# Designing a nanobody against a CdiI immunity protein

The target is a CdiI immunity protein domain-containing protein from Nocardioidaceae, possibly a single domain of it.

Target sequence: MQTLEALGQLFGAYFHQDWDLDNSDEWEVLESFMRTEPRRARMLPDEIDSVLSTIDTEEQLKSLVIDQLGAYYLADVDGGTYRAWLQEIADRVRAATAG

Starting nanobody, numbered sequentially along the chain: EVQLVESGGGLVQAGGSLRLSCAASGSIASSFLMRWYRQAPGKQRELVASIDNKGVTYYVDSVKGRFTISRDNAENTLYLQMNSLKPEDTAVYYCWDLDLRYGFVTYWGQGTQVTVSS

Predicted complex (target, then binder):
């Protein structure tokens, strides 16, 4: 049984409505999460793999991220996608923990 | 644990209609995404339609305009209205549910047979 505990914490607590007051970009938010909650952050790649293998459309990914998990970051503002953004989060966590 | 039970399948002539139901043993109000899949003999199980918790639907091209997915959260039931049925729609149809209330949990029904004769 896969949970979304780490994604829920990242999006709900770290990508809060004022996330961009203390962070210059979304990657500073991720780095803060990895630094503050490293055990939970290491769960992100498996959670993201499960999400991306299960959910097929950008509309559903946005609904999960924004409406269900509570993020205030919009991955699709400048032509991006939620799929690519989630994959990049997983890639960065894997890179940071591969040492 | 949610149990899903499909019903409404059967034998129907080409051009006919069927309405499939998928009754859930628990509340589907927290369900994020529900789907119908089908599996014809000797083939891989394939997605037919999906509906999310906001009512947004998706259909594979082969059923667009003929099938309608809907959900009734008060009755804990997912539906598939199948019109203009063709022999190639013959398959076992499965209900599927993604419920986020207790984690990222998926549930499958046991299936209902749909047979479309020419």
């Amino acid at each position: 049984m896969q949970t979304l505990e780490a994604l829920g914490q990242l999006f709900g607590a770290y990508f809060h409505q004022d996330w961009d007051l203390d962070n210059s970009d979304e990657w500073e938010v991720l780095e803060s999460f990895m630094r503050t909650e490293p055990r939970r952050a290491r769960m992100l790649p498996d959670e993201i793999d499960s999400v991306l293998s299960t959910i097929d459309t950008e509309e559903q990914l946005k609904s999960l991220v924004i409406d269900q998990l509570g993020a205030y970051y919009l991955a699709d503002v400048d032509g991006g996608t939620y799929r690519a953004w989630l994959q990049e989060i997983a890639d960065r966590v894997r890179a940071a923990t591969a040492g | 644990e949610v149990q899903l039970v499909e019903s409404g399948g059967g034998l129907v002539q080409a051009g006919g209609s069927l309405r499939l139901s998928c009754a859930a043993s628990g509340s589907i109000a927290s369900s994020f995404l529900m789907r119908w899949y089908r599996q014809a003999p000797g083939k891989q199980r394939e997605l037919v339609a999906s509906i999310d918790n906001k009512g947004v639907t998706y259909y594979v091209d082969s059923v667009k305009g003929r099938f309608t997915i809907s959900r009734d959260n008060a009755e804990n039931t997912l539906y598939l209205q199948m019109n203009s049925l063709k022999p190639e729609d013959t398959a076992v149809y499965y209900c599927w549910d993604l419920d986020l209330r207790y984690g990222f949990v998926t549930y499958w029904g046991q299936g209902t047979q749909v047979t479309v004769s020419s």

All structures and effects described here are computed predictions, not experimental measurements.

## The CDR loops

Q: The starting design, our first baseline, has no reliable pose on the target. What does L100Y do in the binder's CDR3?

A: Leu100 has no dependable contacts, and replacing it is predicted to be damaging. The tyrosine variant also lacks a clear pose, so contacts cannot explain the decline.

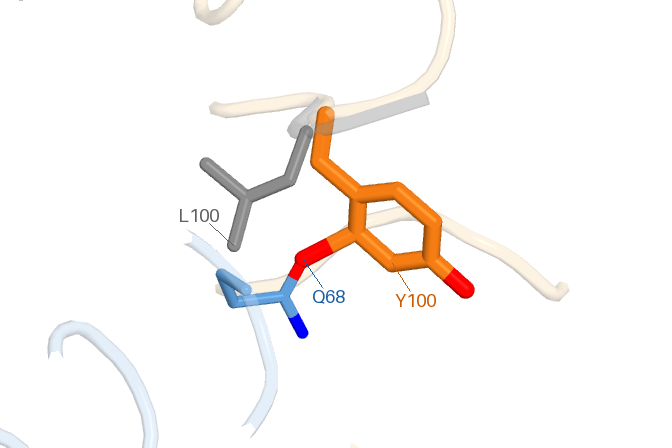
L100Y near target Gln68, with the old binder laid onto the new pose, the old side chain gray, the new one orange and target residues blue. Dashes in these pictures mark polar contacts in a single prediction; the text follows the consensus of the predictions, so the two can differ.

Q: How does V105A, also in CDR3, compare?

A: Val105 has no assignable partner. The smaller alanine is predicted to be tolerated, but the pose remains uncertain and the baseline keeps valine.

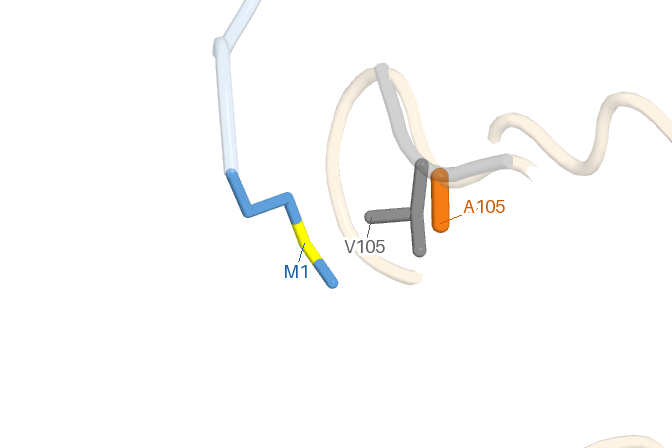
V105A beside target Met1.

Q: What about L33W in the binder's CDR1?

A: Leu33 likewise has no established contacts. This variant is predicted to bind more weakly, and without a trustworthy pose the cause is unclear.

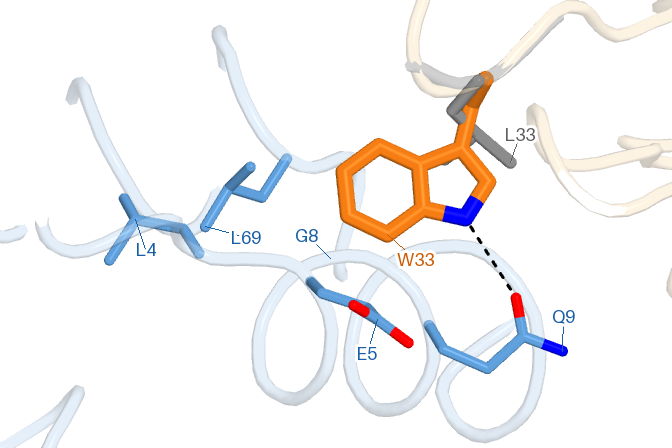
L33W with target Leu4, Glu5, Gly8, Gln9 and Leu69, the old binder laid onto the new pose.

Q: What follows from D52T in CDR2?

A: The binder's Asp52 has no known partner. The swap is predicted to be advantageous, and it enters the baseline. A credible pose appears, with Thr52 against target Gln60. This face of the target carries several acidic residues, so removing a negative charge may ease the approach.

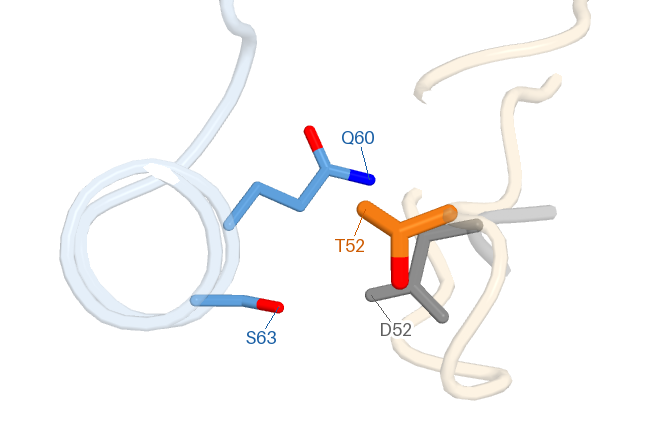
D52T with target Gln60 and Ser63.

## The aromatic side chains of CDR1 and CDR3

Q: What is the effect of F32L in CDR1?

A: The binder's Phe32 rests against target Ile55, Ser63, Leu64 and Gln68. Leucine is predicted to weaken binding greatly, and the pose becomes unreliable. Although still hydrophobic, it probably cannot cover this patch as the broad, flat ring does.

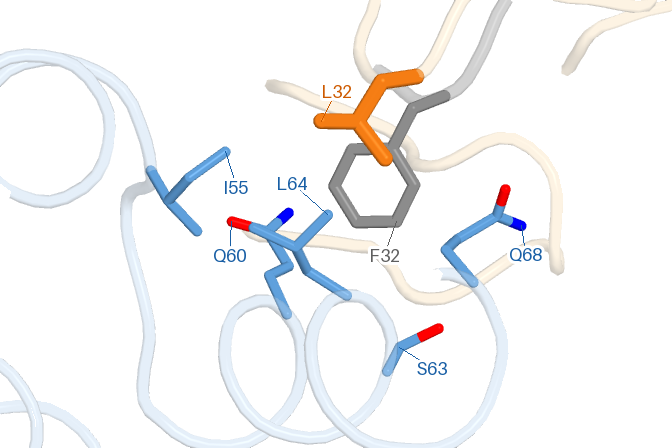
F32L among target Ile55, Gln60, Ser63, Leu64 and Gln68.

Q: How does the design respond to F104V in CDR3?

A: The binder's Phe104 touches target Gln2, Leu4, Ser50, Val51 and Thr54, and forms a backbone-to-backbone hydrogen bond with Gln2. The variant is predicted to bind more weakly. No dependable pose remains, perhaps because valine is too short to bridge the target's N-terminus and the helix around Val51.

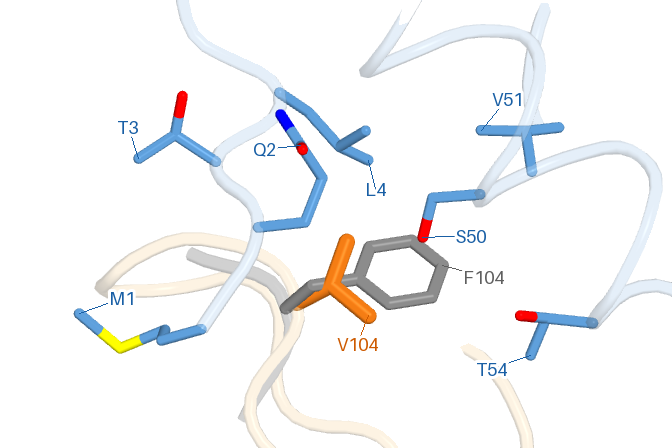
F104V with target Met1 to Leu4, Ser50, Val51 and Thr54.

Q: What happens with a different ring, in F32H?

A: The binder's Phe32 lies on the patch around target Ile55 and Leu64. Histidine is predicted to be very damaging, and the pose is again uncertain. A smaller, more polar ring seems a poor match for those greasy side chains.

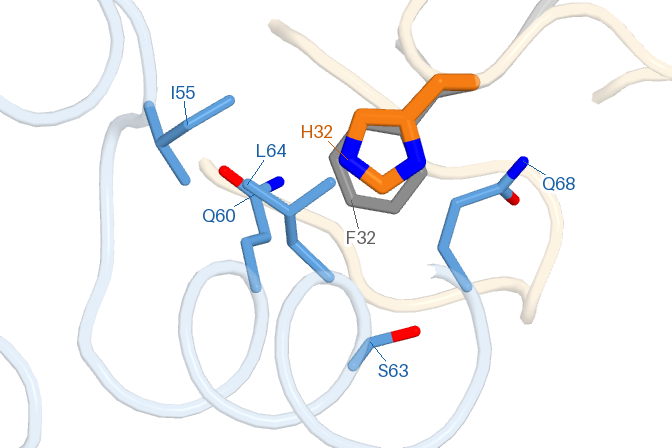
F32H with target Ile55, Gln60, Ser63, Leu64 and Gln68, the variant laid onto the earlier design's pose.

Q: What does W96N do at the base of CDR3?

A: The binder's Trp96 leans on target Thr54. This swap is predicted to weaken binding. Asn96 makes no consistent target contact, and although binder Leu47 now touches target Asp56, binder Arg35 loses its salt bridge to that aspartate. The large ring may help hold this neighboring charge in position.

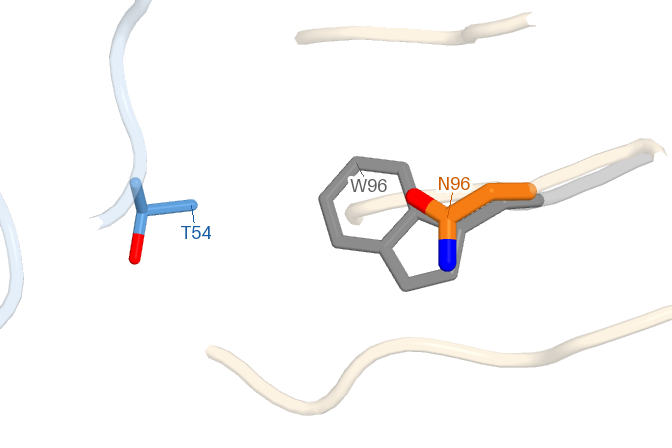
W96N near target Thr54.

## Around the target's Asp56 and Gln60

Q: How does V56Y in CDR2 fare?

A: The binder's Val56 touches target Glu59 and Gln60, and its backbone hydrogen-bonds to Gln60. Tyrosine is predicted to be damaging. It keeps the hydrogen bond and the Glu59 contact but trades packing on Gln60 for Ser63, while binder Leu100 leaves target Leu4. The ring may fit less snugly against this helix.

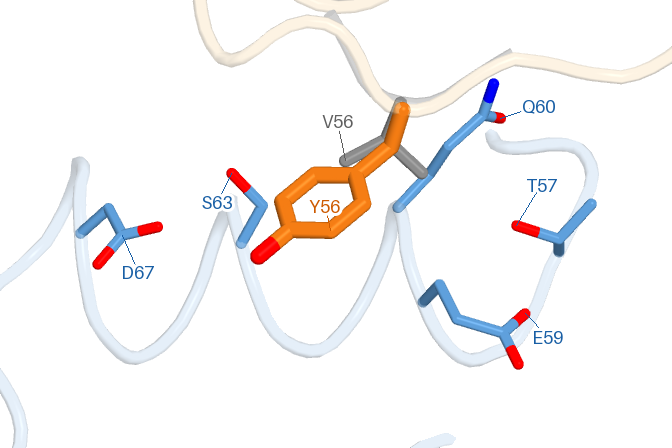
V56Y with target Thr57, Glu59, Gln60, Ser63 and Asp67.

Q: What comes of exchanging one positive residue for another, in R35K?

A: The binder's Arg35, in CDR1, forms a salt bridge with target Asp56 and a hydrogen bond to the backbone of target Thr54. The lysine variant is predicted to bind much more tightly and becomes the baseline.

Lys35 keeps both interactions. Binder Leu33 gains contact with target Ile55 and binder Phe104 with target Thr3, though binder Leu100 loses target Leu4. Lysine's compact charged tip may let the surfaces settle closer together.

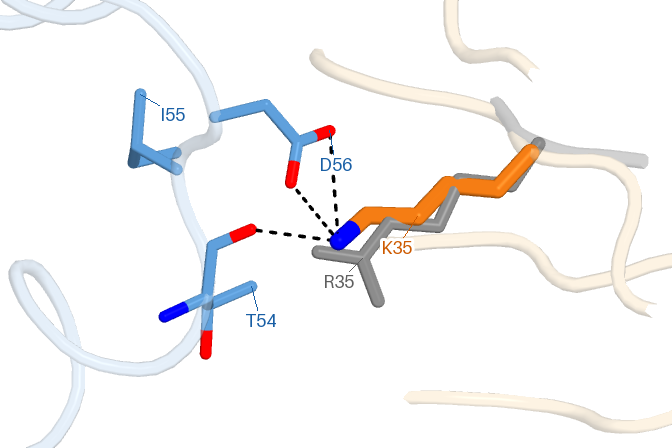
R35K with target Thr54, Ile55 and Asp56.

Q: What does adding a hydroxyl through F32Y do?

A: The binder's Phe32 still contacts target Ile55, Ser63, Leu64 and Gln68. The swap is predicted to weaken binding. Tyr32 retains Ile55 and Leu64 and hydrogen-bonds to the target backbone at Gln60 and Leu64, but loses its packing on Ser63 and Gln68. The new bonds apparently do not repay that loss and the cost of burying a polar group.

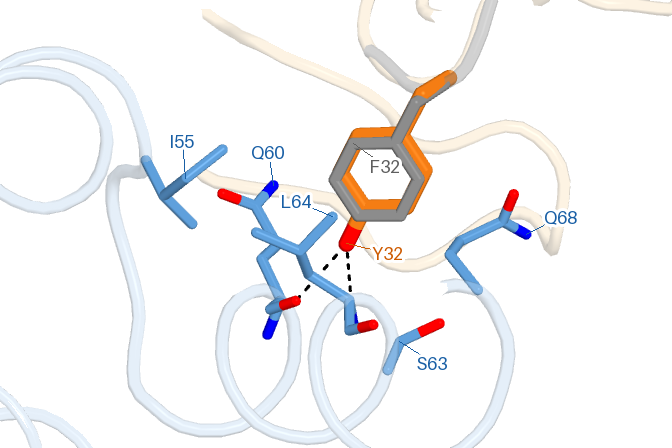
F32Y among target Ile55, Gln60, Ser63, Leu64 and Gln68.

Q: What changes with Y58H in CDR2?

A: The binder's Tyr58 lies against Asp56 and Thr57 in a target loop. Histidine is predicted to be tolerated, with no clear gain, so tyrosine stays. His58 keeps both contacts, suggesting that a smaller ring suffices. Elsewhere, binder Leu100 regains target Leu4 and binder Phe104 loses target Thr3.

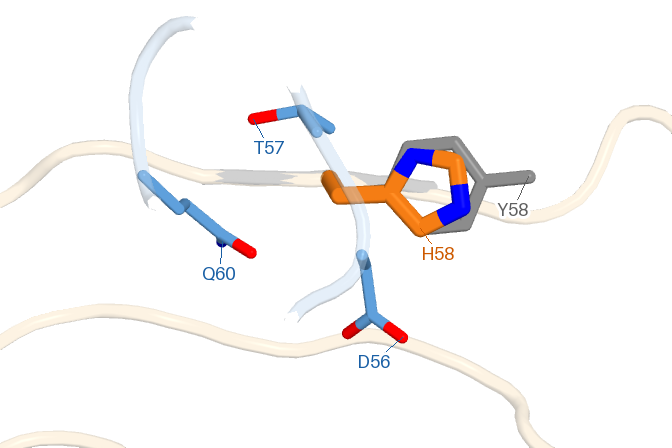
Y58H with target Asp56, Thr57 and Gln60.

Q: And Y58F at the same position?

A: This removes the hydroxyl from the binder ring that covers target Asp56 and Thr57. Predicted binding is about the same, and the baseline is unchanged. Phe58 touches the same pair, so the hydroxyl probably contributes little.

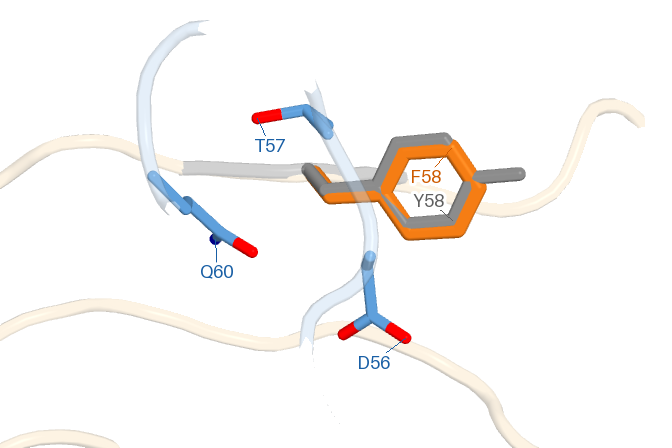
Y58F with target Asp56, Thr57 and Gln60.

Q: What is the result of T52Y in CDR2?

A: The binder's Thr52 sits against target Gln60. With tyrosine, the design is predicted to bind far more weakly. Tyr52 reaches target Glu59, Gln60 and Ser63, but binder Val56 loses both its packing and its backbone hydrogen bond with Gln60. The bulky ring probably crowds its neighbor away, so touching more residues need not mean a better fit.

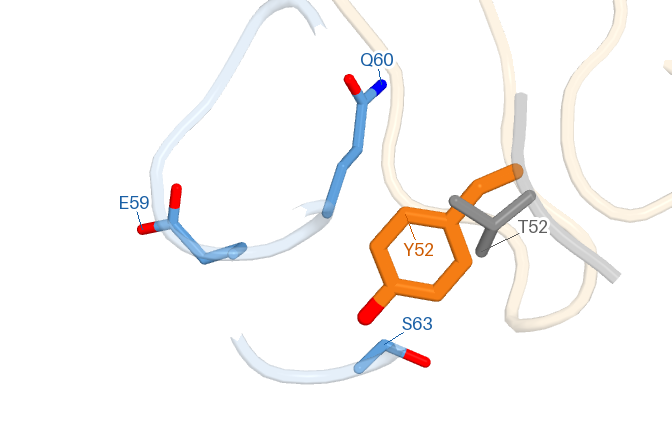
T52Y with target Glu59, Gln60 and Ser63.

Q: How does V56L compare with the baseline?

A: The binder's Val56 packs against target Glu59 and Gln60, with its backbone bonded to Gln60. Leucine is predicted to strengthen binding and is carried forward. Leu56 preserves all of these contacts, while binder Lys54 gains a salt bridge with target Asp67 and binder Leu100 loses target Gln68. The slightly longer side chain may seat CDR2 in a way that favors the charge pair.

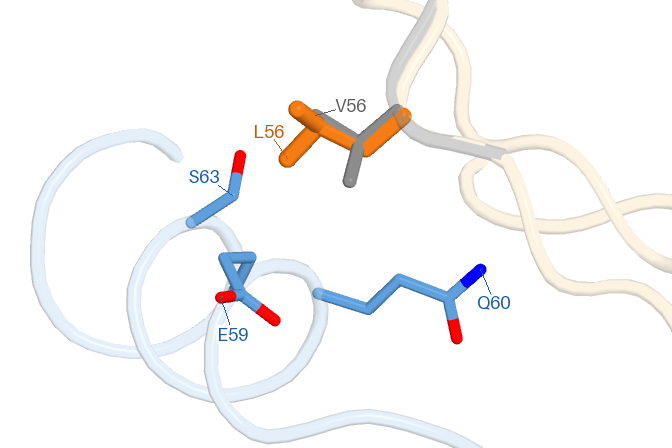
V56L with target Glu59, Gln60 and Ser63.

Q: What does a further increase in size, L56W, bring?

A: The binder's Leu56 covers target Glu59 and Gln60. Tryptophan is predicted to be damaging. It keeps the Glu59 contact and the backbone hydrogen bond but no longer packs against Gln60, and the salt bridge from binder Lys54 to target Asp67 disappears. As with tyrosine, a large ring seems to sit poorly here.

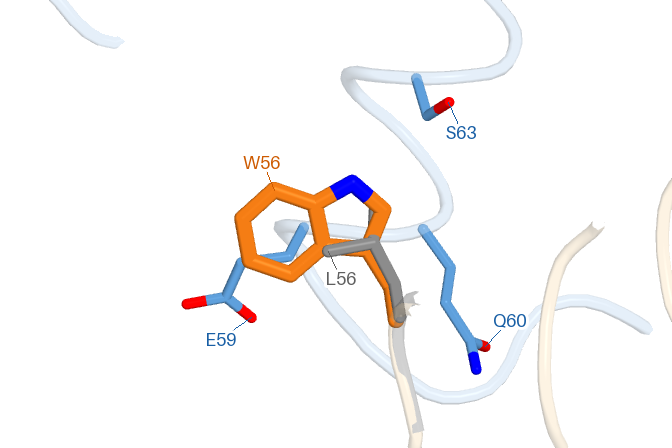
L56W with target Glu59, Gln60 and Ser63.

## CDR3 beside the target's Thr54

Q: What happens when L98E adds a charge to CDR3?

A: The binder's Leu98 only grazes target Thr54. Glutamate is predicted to weaken binding sharply. The binder adopts a different pose, in which Glu98 hydrogen-bonds to target Ser63 but presses against the negatively charged Asp67. Repulsion may contribute, as may the loss of a nonpolar side chain, though the changed pose makes the cause hard to isolate.

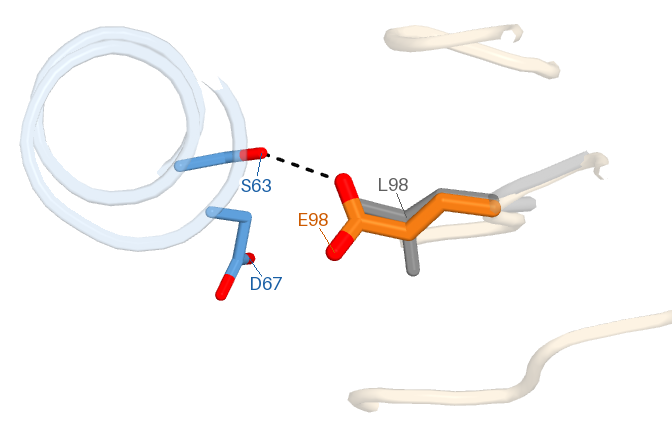
L98E with target Ser63 and Asp67, the old binder laid onto the new pose.

Q: How does L98H behave?

A: It replaces the same binder leucine, with its faint touch on target Thr54. This swap too is predicted to be highly damaging. His98 packs against Thr54, so the contacts do not explain the loss. Since both replacements are more polar, leucine may support CDR3's shape through hydrophobic packing.

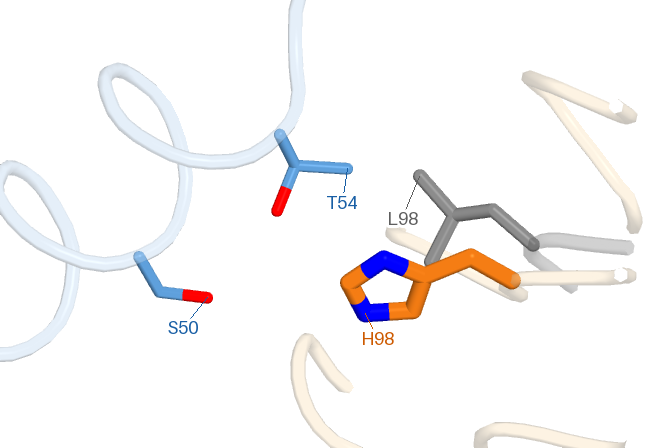
L98H with target Ser50 and Thr54.

## The whole interface

The best design combines D52T, R35K and V56L. It has a confidently modelled interface and is predicted to bind much more tightly than the start.

Final sequence: EVQLVESGGGLVQAGGSLRLSCAASGSIASSFLMKWYRQAPGKQRELVASITNKGLTYYVDSVKGRFTISRDNAENTLYLQMNSLKPEDTAVYYCWDLDLRYGFVTYWGQGTQVTVSS

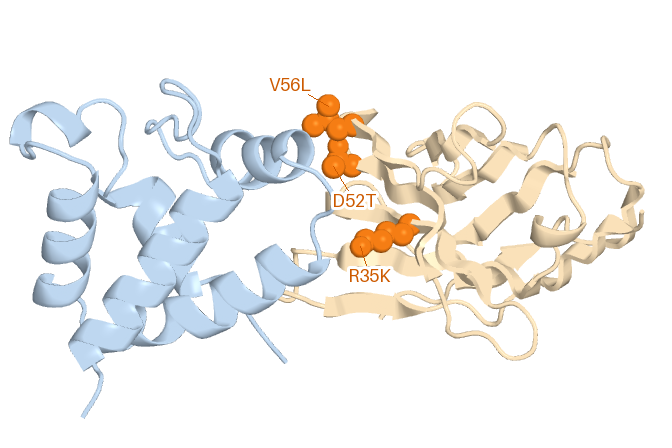
The final complex, with the target pale blue, the binder pale orange and side chains that differ from the start as orange spheres.

The predictions favor a binder with two phenylalanine anchors: Phe32 on the target's Ile55 and Leu64, and Phe104 between the target's N-terminus and the helix around Val51. Between them, binder Trp96 rests on target Thr54, and binder Lys35, preferred over arginine, pairs with target Asp56.

Along the target helix bearing Gln60, the models prefer a small, uncharged threonine at binder position 52 and a medium-sized aliphatic leucine at 56. That arrangement keeps the backbone hydrogen bond to Gln60 and accompanies the salt bridge from binder Lys54 to target Asp67. Binder position 58 accepts tyrosine, phenylalanine or histidine, while 98 does best as leucine despite its minimal contact.

On the binder, the predictions argue against shrinking Phe32, Trp96 or Phe104, adding polarity at 32 or 98, placing bulky rings at 52 or 56, and bringing negative charge toward this acidic face of the target.